# Antibody Fv substitutions against a Chloroflexota NifU family protein

Target, a NifU family protein: MTDQTTTDEQRLKDLLQNISSYMEQYHNGWVKYVEFDGKVLKVQLGGACNGCDLTQTTLNGWIAGTIKPFFPQIESVEAV

Starting Fv, numbered sequentially along each chain: VH: QVQLVQSGAEVKKPGSSVKVSCKASGGSLDDYLVSWVRQAPGQGLEWMGGIAPLVRYPNYAQKFQGRVTITADESSAYMELSSLRSEDTAVYYCATLELRKENYGFQYWGQGTLVTVSS VL: DIQMTQSPSTLSASVGDRVTITCRASQNVEKYVAWYQQKPGKAPNLLIYKASNLYTGVPSRFSGSGSGTEFTLTISSLQPDDLATYYCQQLVDGRTFGQGTKVEVK

Predicted structure:
């Protein structure tokens, strides 16, 4: 139906939204898409994870590990 | 280290639907990508789709888009295939891949579920 | 979805032979290819992940190589226990399998 050349970007945003919904429900936090240059995904992190005791670096790694099996081209996830 | 136990064999008529379950024992599915793979008699493996249960993110092979629905809870995944035809007769496997381990291969497989579609 | 073309379809070799099975991806899949062994009536077993990493418990006579679009599974010295069908799978887009290679020991 829609242009297939934008499908991967939309799928990535959809996955991030689902990750954010999980974080909002269980960790009182969120993540938002900022930009993707083909290798590095930049996101914005917010809220607080009072019960999970995660550092920002650990959280970036967790997000990257959840995304990468679907989008192997992503090398890293960085919070801005 | 997870064992996957699937629901039993089914015999279905054309036009109906089937729902196969895949239960994890000895752990949860939270850290896994769960896929469904089928194999018709004498044929090769065919990936149908999968889901990351923790974040409720399904994805599907193009061939099955619109006919298959994959869902999950903490300990189980489910695959429902609608509008069944005789060529859907196959063994249906669930299989898991660990997220966040950089292991890009399905390590654990269920025992398979034979679905027979006949008039 | 990225397609995988596997060859040969059937291979007959003697015990001790070096066996090579190849897969070609329709698009670049980097190293995201897995190899499986399946014996009759059984679920597949993972042999190789990420093109060249030997999965735990798999005999060292199995090895994998390749990147991009061409991938190879090698059995350095075929054993009777290696009678099986072998599949490659790409894990980039559509997680598609090759059509399989049946290995017969002669």
């Amino acid at each position: 139906m829609t242009d297939q050349t934008t499908t991967d970007e939309q799928r990535l945003k959809d996955l991030l939204q689902n990750i954010s919904s999980y974080m909002e429900q269980y960790h009182n936090g969120w993540v938002k898409y900022v930009e993707f240059d083909g290798k590095v995904l930049k996101v914005q992190l917010g809220g607080a994870c009072n019960g999970c005791d995660l550092t920002q670096t650990t959280l970036n790694g967790w997000i990257a590990g959840t995304i990468k099996p679907f989008f192997p081209q992503i090398e890293s996830v960085e919070a801005v | 280290q997870v064992q996957l136990v699937q629901s039993g064999a089914e015999v279905k008529k054309p036009g109906s639907s089937v729902k196969v379950s895949c239960k994890a024992s000895g752990g949860s599915l939270d850290d896994y990508l769960v896929s469904w793979v089928r194999q018709a008699p004498g044929q090769g493996l065919e990936w149908m789709g999968g889901i990351a249960p923790l974040v409720r993110y399904p994805n599907y092979a193009q061939k099955f888009q619109g006919r298959v629905t994959i869902t999950a809870d903490e300990s189980s995944a489910y695959m429902e295939l609608s509008s069944l035809r005789s060529e859907d007769t196959a063994v249906y496997y669930c299989a898991t891949l660990e997220l966040r381990k950089e292991n890009y291969g399905f390590q654990y497989w269920g025992q398979g579920t034979l679905v027979t579609v006949s008039s | 979805d990225i397609q995988m073309t596997q060859s040969p379809s059937t291979l007959s070799a003697s015990v001790g032979d070096r066996v090579t099975i190849t897969c070609r991806a329709s698009q670049n899949v980097e190293k995201y290819v897995a190899w499986y062994q399946q014996k009759p009536g059984k679920a597949p077993n993972l042999l190789i992940y990420k093109a060249s990493n030997l999965y735990t418990g798999v005999p060292s006579r199995f090895s994998g190589s390749g990147s991009g679009t061409e991938f190879t599974l090698t059995i350095s010295s075929l054993q009777p226990d290696d009678l099986a069908t072998y599949y490659c799978q790409q894990l980039v887009d559509g997680r598609t399998f090759g059509q399989g290679t049946k290995v017969e020991v002669k």

All structures and binding changes here are computed predictions rather than laboratory measurements.

## Variant 1

What is the likely effect of heavy-chain Pro58→Thr with light-chain Tyr32→Phe?

Result: Likely a gain in binding, so this becomes the parent, the design to beat. The contacts do not explain why. Position 58 in CDR-H2 makes no lasting contact, either CDR-L1 ring meets target Pro72, and heavy-chain Tyr57 loses its hydrogen bond to target Arg11's backbone.

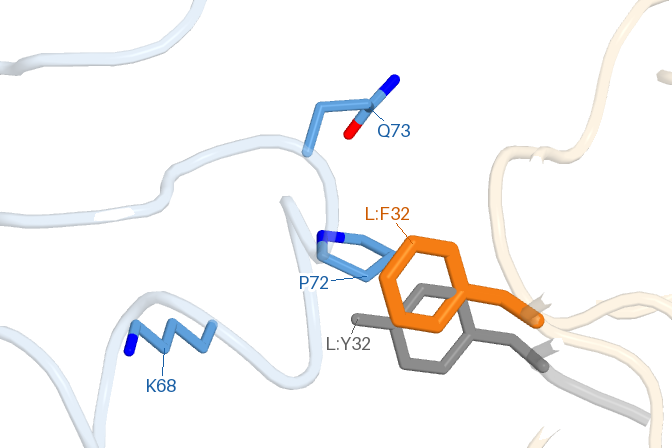
Light-chain Tyr32→Phe, old side chain gray and new orange, with target Lys68, Pro72 and Gln73 in blue. Only one of the repeated predictions is pictured each time, with dashes for its possible hydrogen bonds; some don't hold up in repeat predictions, and the text doesn't count them.

## Variant 2

Does heavy-chain Tyr57→Asn make a worse binder than the parent?

Result: Yes, predicted binding is far worse, with no reliable placement on the target. This CDR-H2 tyrosine lies against target Asp14, Leu15 and Phe70, a partly hydrophobic surface that small, polar asparagine probably cannot cover.

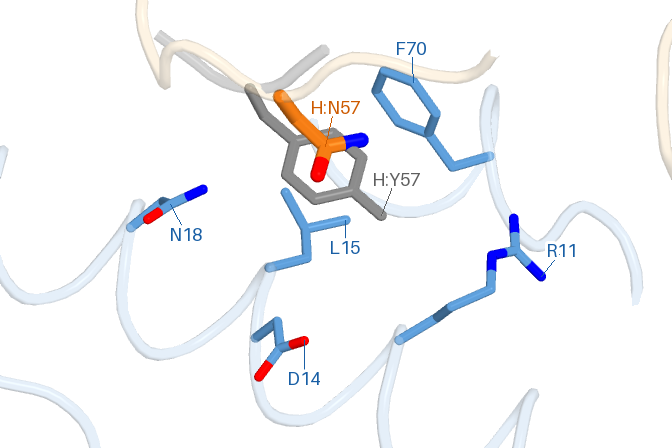
Heavy-chain Tyr57→Asn near target Asp14, Leu15 and Phe70.

## Variant 3

Do heavy-chain Leu54→Ile and Arg100→Glu, with light-chain Phe32→Tyr and Leu91→Ser, disrupt association?

Result: Yes, modelled association weakens. Ile54 in CDR-H2 keeps target Tyr22 but loses Trp62. Glu100 in CDR-H3 still touches target Gly65 but gives up Trp62 and the hydrogen bonds to Gly65 and Thr66. Tyr32 gains a hydrogen bond to target Pro72's backbone, while position 91 stays marginal. No single substitution can be blamed.

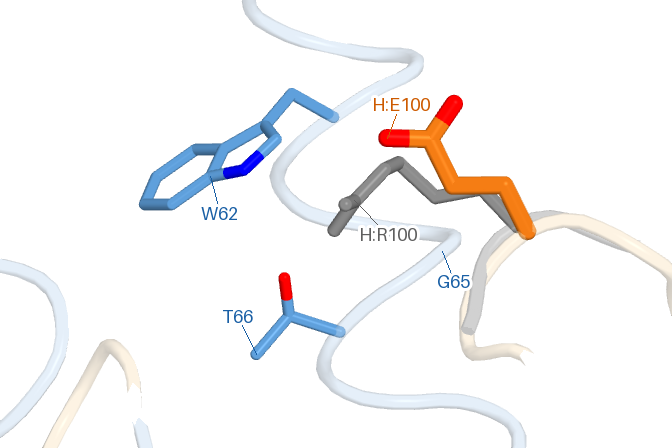
Heavy-chain Arg100→Glu near target Trp62, Gly65 and Thr66.

## Variant 4

True or false: the heavy-chain Leu54→Met, Tyr57→Val variant binds less tightly than the parent.

Result: True, it is predicted to bind far less tightly, and its position on the target is uncertain. Flexible methionine replaces the leucine against target Tyr22 and Trp62, and valine replaces the ring against Leu15 and Phe70. Given variant 2, losing that ring may suffice.

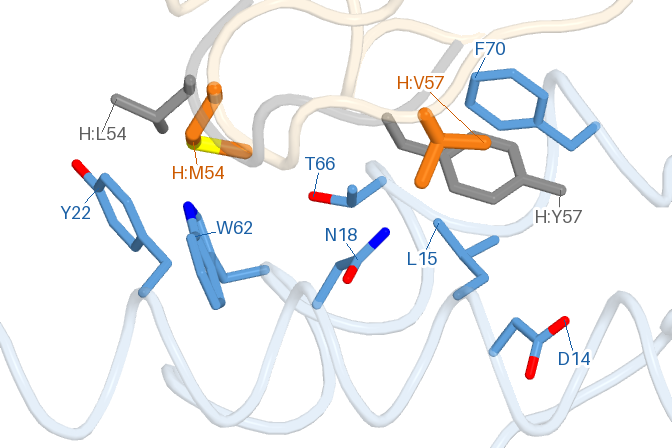
Heavy-chain Tyr57→Val and Leu54→Met near target Leu15, Tyr22, Trp62 and Phe70.

## Variant 5

Which way do heavy-chain Leu54→Ile, Tyr57→Phe, Leu99→Val and Arg100→Asn shift affinity?

Result: Downward; affinity likely drops sharply. Ile54 again misses target Trp62, and Phe57 trades target Asp14 for Arg11. In CDR-H3, Val99 keeps target Pro69, but Tyr104 loses it and Asn100 disengages. These losses may add up.

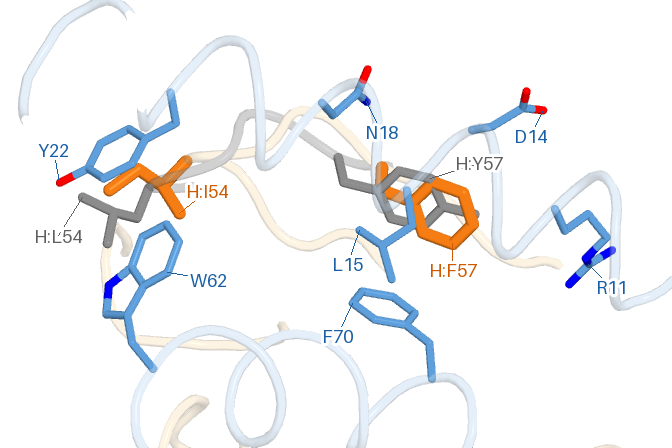
Heavy-chain Tyr57→Phe and Leu54→Ile near target Arg11, Leu15, Tyr22 and Trp62.

## Variant 6

What is the likely effect of heavy-chain Arg56→Tyr and Arg100→Gly?

Result: Likely no real change, so the parent stays. Position 56 in CDR-H2 bonds to target Asn18 through its backbone, which tyrosine preserves. Gly100 keeps only the backbone hydrogen bond with target Gly65, suggesting that arginine's side chain is dispensable.

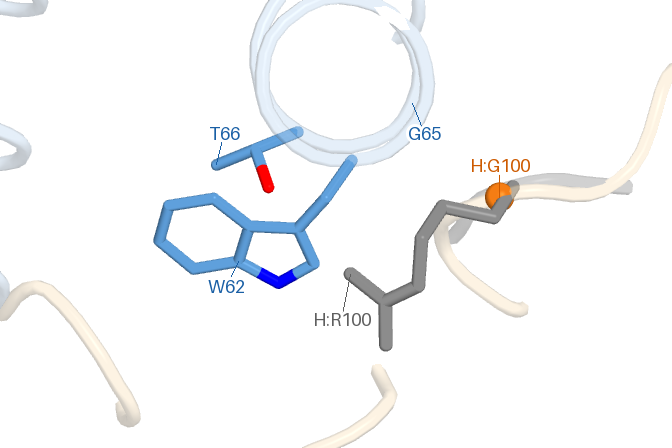
Heavy-chain Arg100→Gly near target Trp62, Gly65 and Thr66.

## Variant 7

Is binding worse after heavy-chain Tyr57→Trp and light-chain Phe32→Leu?

Result: Yes, computed binding is worse. Trp57 keeps tyrosine's partners and adds target Arg11. Leu32 still meets target Pro72, now joined by light-chain Val92. The added contacts leave the decline unexplained, though tryptophan may fit less well.

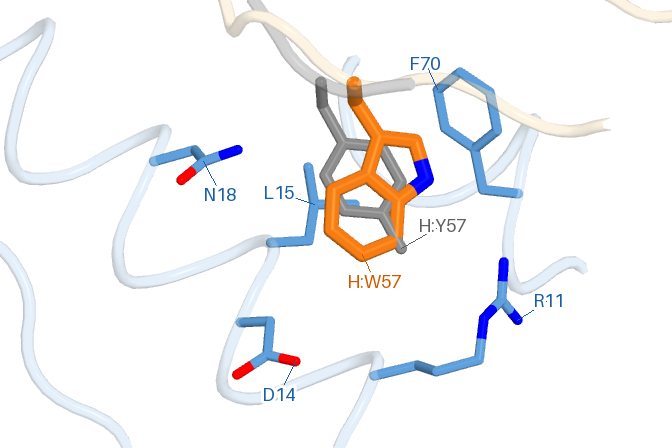
Heavy-chain Tyr57→Trp near target Arg11, Asp14, Leu15 and Phe70.

## Variant 8

Do heavy-chain Leu54→Trp and light-chain Glu30→Tyr disrupt association?

Result: Yes, predicted association suffers. Trp54 retains target Tyr22 and Trp62 and hydrogen-bonds to Thr66, while heavy-chain Arg100 loses its own bond there. Tyr30 in CDR-L1 settles against target Gln73, which glutamate only grazes. Either larger side chain might strain the fit.

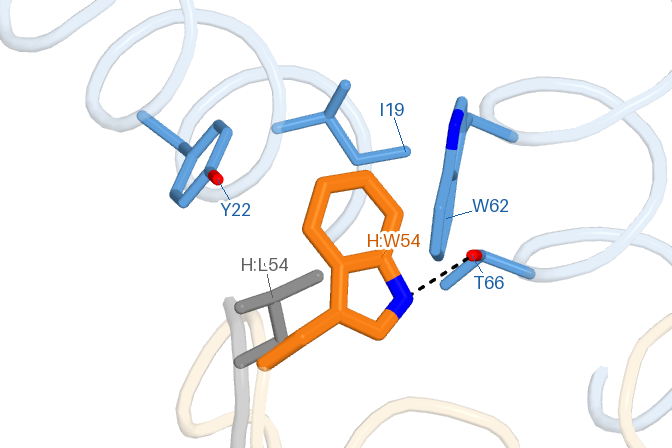
Heavy-chain Leu54→Trp near target Tyr22, Trp62 and Thr66.

## Variant 9

True or false: the heavy-chain Arg100→Leu variant binds less tightly than the parent.

Result: False; modelled binding is roughly equal, and the parent stays. Leucine touches target Trp62 and Gly65 without arginine's hydrogen bonds. Neither those bonds nor the positive charge appears essential.

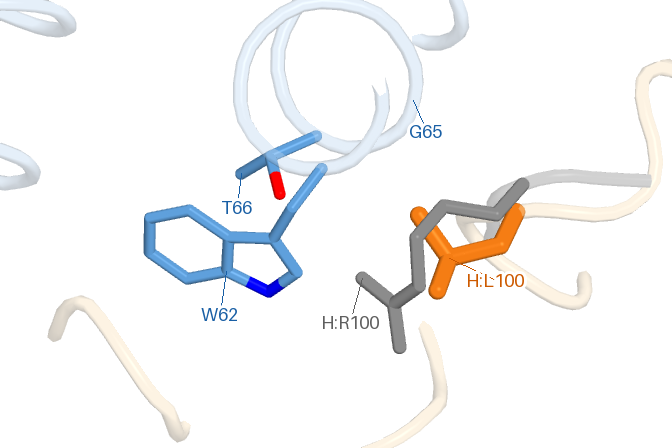
Heavy-chain Arg100→Leu near target Trp62, Gly65 and Thr66.

## Variant 10

Which way does affinity move with heavy-chain Leu99→Asp, Arg100→Ser and Tyr104→Asp, plus light-chain Asp93→Val?

Result: Downward; predicted affinity falls steeply, and no dependable complex emerges. Leu99 and Tyr104 cover target Pro69 in the parent, and burying charged aspartates against that nonpolar ring is probably costly. Position 100 tolerates other replacements and Asp93 is peripheral, but no substitution is isolated here.

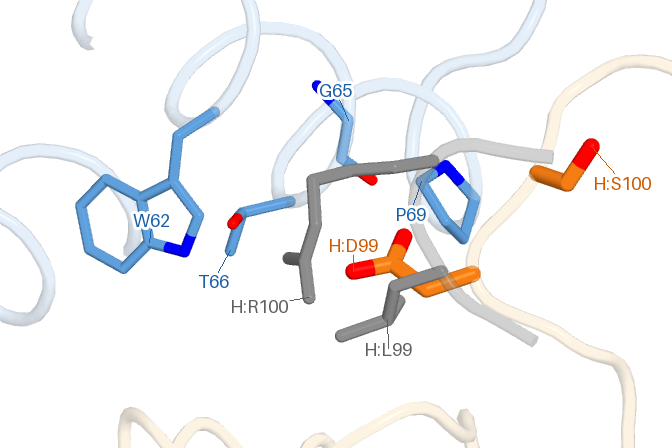
Heavy-chain Leu99→Asp and Arg100→Ser near target Trp62, Gly65 and Pro69.

## Variant 11

What is the likely effect of heavy-chain Val55→Trp?

Result: Likely a large loss in binding. This CDR-H2 valine nestles among target Asn18, Ile19, Tyr22 and Thr66. Tryptophan keeps the backbone hydrogen bond to Asn18 and reaches Leu15 and Trp62, while heavy-chain Arg100 now touches Thr66 without bonding to it. The space between the target's helices seems too tight for such bulk.

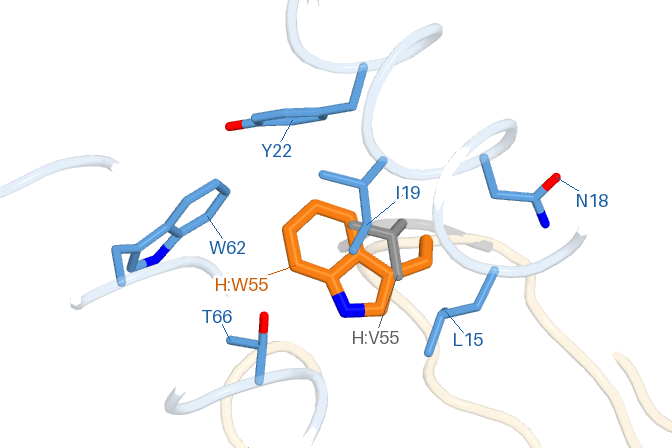
Heavy-chain Val55→Trp among target Leu15, Asn18, Ile19, Tyr22 and Trp62.

## Variant 12

Does light-chain Gln27→His make a worse binder?

Result: No, expected binding is about the same, and glutamine stays. Neither residue at this CDR-L1 position holds a contact with the target.

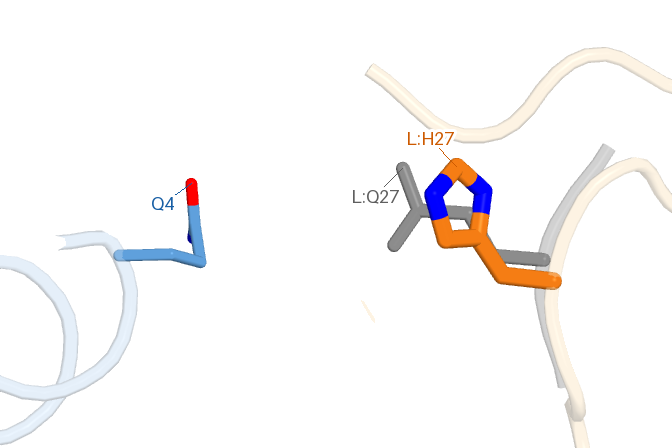
Light-chain Gln27→His, shown with target Gln4.

## Variant 13

Does heavy-chain Asn59→Asp disrupt association?

Result: No, predicted association improves, making this the parent. Aspartate keeps this CDR-H2 position against target Phe70 and adds a salt bridge to Arg11. Since the shape hardly changes, the charge probably accounts for the gain.

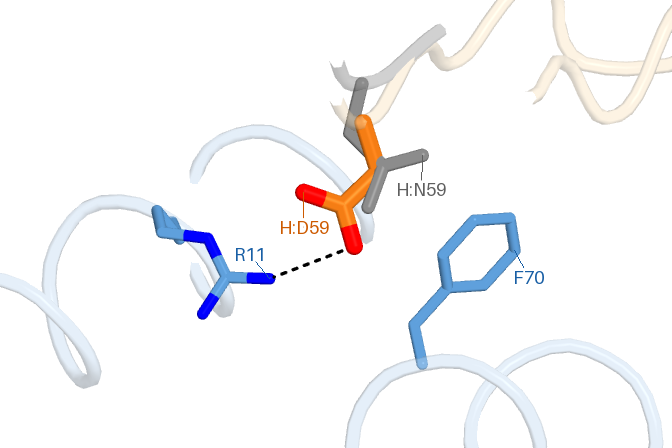
Heavy-chain Asn59→Asp near target Arg11 and Phe70.

## Variant 14

True or false: heavy-chain Leu33→Val with light-chain Leu91→Tyr, Val92→Leu and Asp93→Ser loosens binding.

Result: False; it is predicted to bind more tightly and becomes the parent. Val33 in CDR-H1 adds target Pro69 to its Phe70 contact. In CDR-L3, previously marginal positions engage the target: Tyr91 meets Pro72, Leu92 meets Gln73, and Ser93 hydrogen-bonds to Gln4.

Heavy-chain Tyr57 and Tyr104 gain target Asn18 and Pro72, respectively, while heavy-chain Leu99 and light-chain Arg95 let go of Pro69. Broader coverage may explain the gain, but the credit belongs to the set.

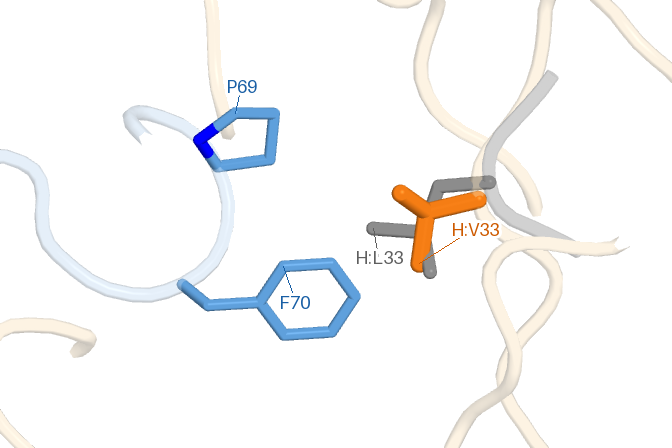
Heavy-chain Leu33→Val near target Pro69 and Phe70.

## Variant 15

Which way does light-chain Glu30→Lys shift affinity?

Result: Neither direction; affinity is likely unchanged, and glutamate stays. Both residues only brush target Gln73, with lysine also skimming Gly38, so charge seems unimportant at this edge.

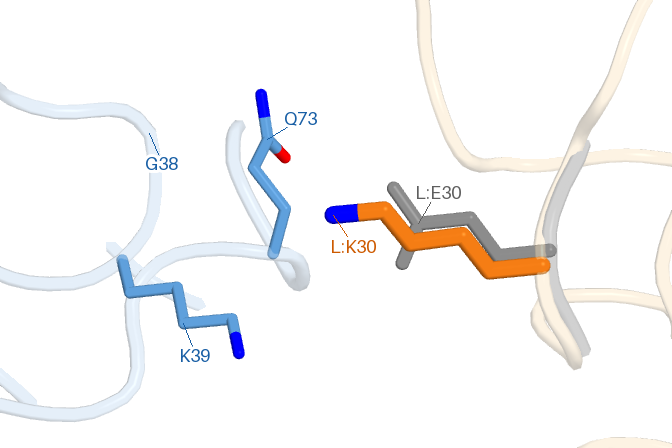
Light-chain Glu30→Lys near target Gly38, Lys39 and Gln73.

## Variant 16

What is the likely effect of heavy-chain Val33→Tyr, Asp59→Gln and Glu102→Pro, with light-chain Ser93→Trp?

Result: Likely a loss in binding. Gln59 forfeits the salt bridge to target Arg11, and Pro102 in CDR-H3 the one to Lys68. Trp93 trades the hydrogen bond to target Gln4 for contact with Asp8. Tyr33 keeps valine's partners, and heavy-chain Leu99 and light-chain Arg95 regain target Pro69. The lost polar pairings plausibly dominate.

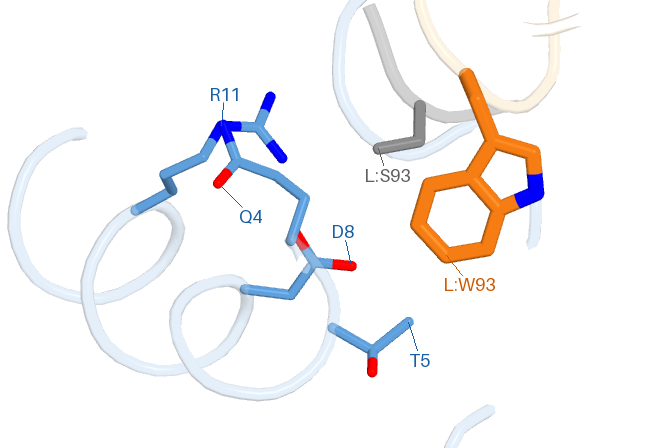
Light-chain Ser93→Trp near target Gln4, Asp8 and Arg11.

## Variant 17

Is binding worse after light-chain Phe32→Leu and Gly94→Arg?

Result: No, computed binding is about the same, so neither is kept. Leu32 preserves contact with target Pro72 and Gln73. Arg94 in CDR-L3 presses against target Arg11, which glycine scarcely reaches, and repulsion between the like charges may cancel any benefit.

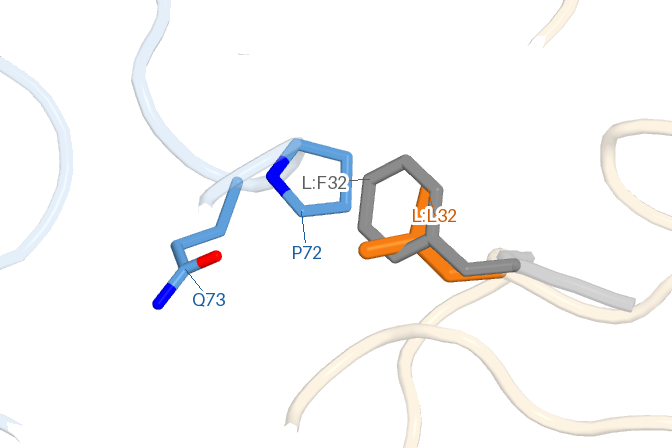
Light-chain Phe32→Leu near target Pro72 and Gln73.

## The best design

Variant 14, which also carries the substitutions from variants 1 and 13, is best overall. It is predicted to bind far better than the starting Fv, with a confidently modelled interface.

Final sequence: VH: QVQLVQSGAEVKKPGSSVKVSCKASGGSLDDYVVSWVRQAPGQGLEWMGGIAPLVRYTDYAQKFQGRVTITADESSAYMELSSLRSEDTAVYYCATLELRKENYGFQYWGQGTLVTVSS VL: DIQMTQSPSTLSASVGDRVTITCRASQNVEKFVAWYQQKPGKAPNLLIYKASNLYTGVPSRFSGSGSGTEFTLTISSLQPDDLATYYCQQYLSGRTFGQGTKVEVK

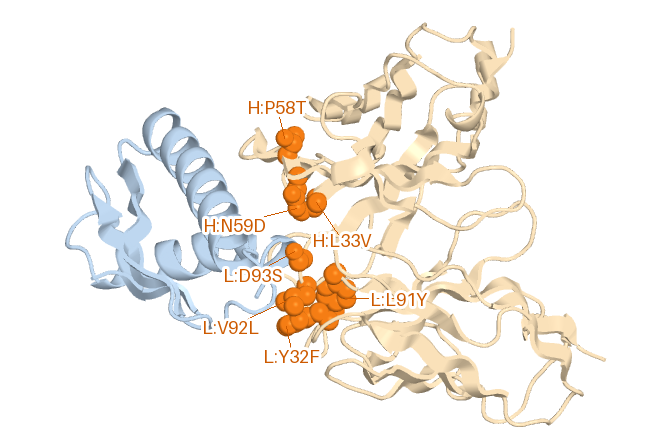
The final complex, target pale blue and binder pale orange, with side chains that differ from the start as orange spheres.

## What this target wants

The predictions favor a closely fitted CDR-H2 against the target's helices: heavy-chain Leu54 on Tyr22 and Trp62, compact Val55 beside Ile19, and Tyr57 over Leu15 and Phe70. The backbone at positions 55 and 56 hydrogen-bonds to target Asn18.

They also favor acidic partners for the target's basic residues, most clearly heavy-chain Asp59 for Arg11 and, less certainly, Glu102 for Lys68. Nonpolar or aromatic side chains suit target Pro69, Phe70 and Pro72, supplied by heavy-chain Val33, Ala52, Leu97 and Tyr104 and light-chain Phe32 and Tyr91. Light-chain Leu92 and Ser93 extend the interface to target Gln73 and Gln4.

Heavy-chain position 100 tolerates leucine or glycine, and light-chain positions 27 and 30 offer little. The predictions argue against bulk at heavy-chain 55, a small residue at 57 and, more tentatively, replacing Leu54 or placing acids against target Pro69. Here, fit appears to matter more than extra contact.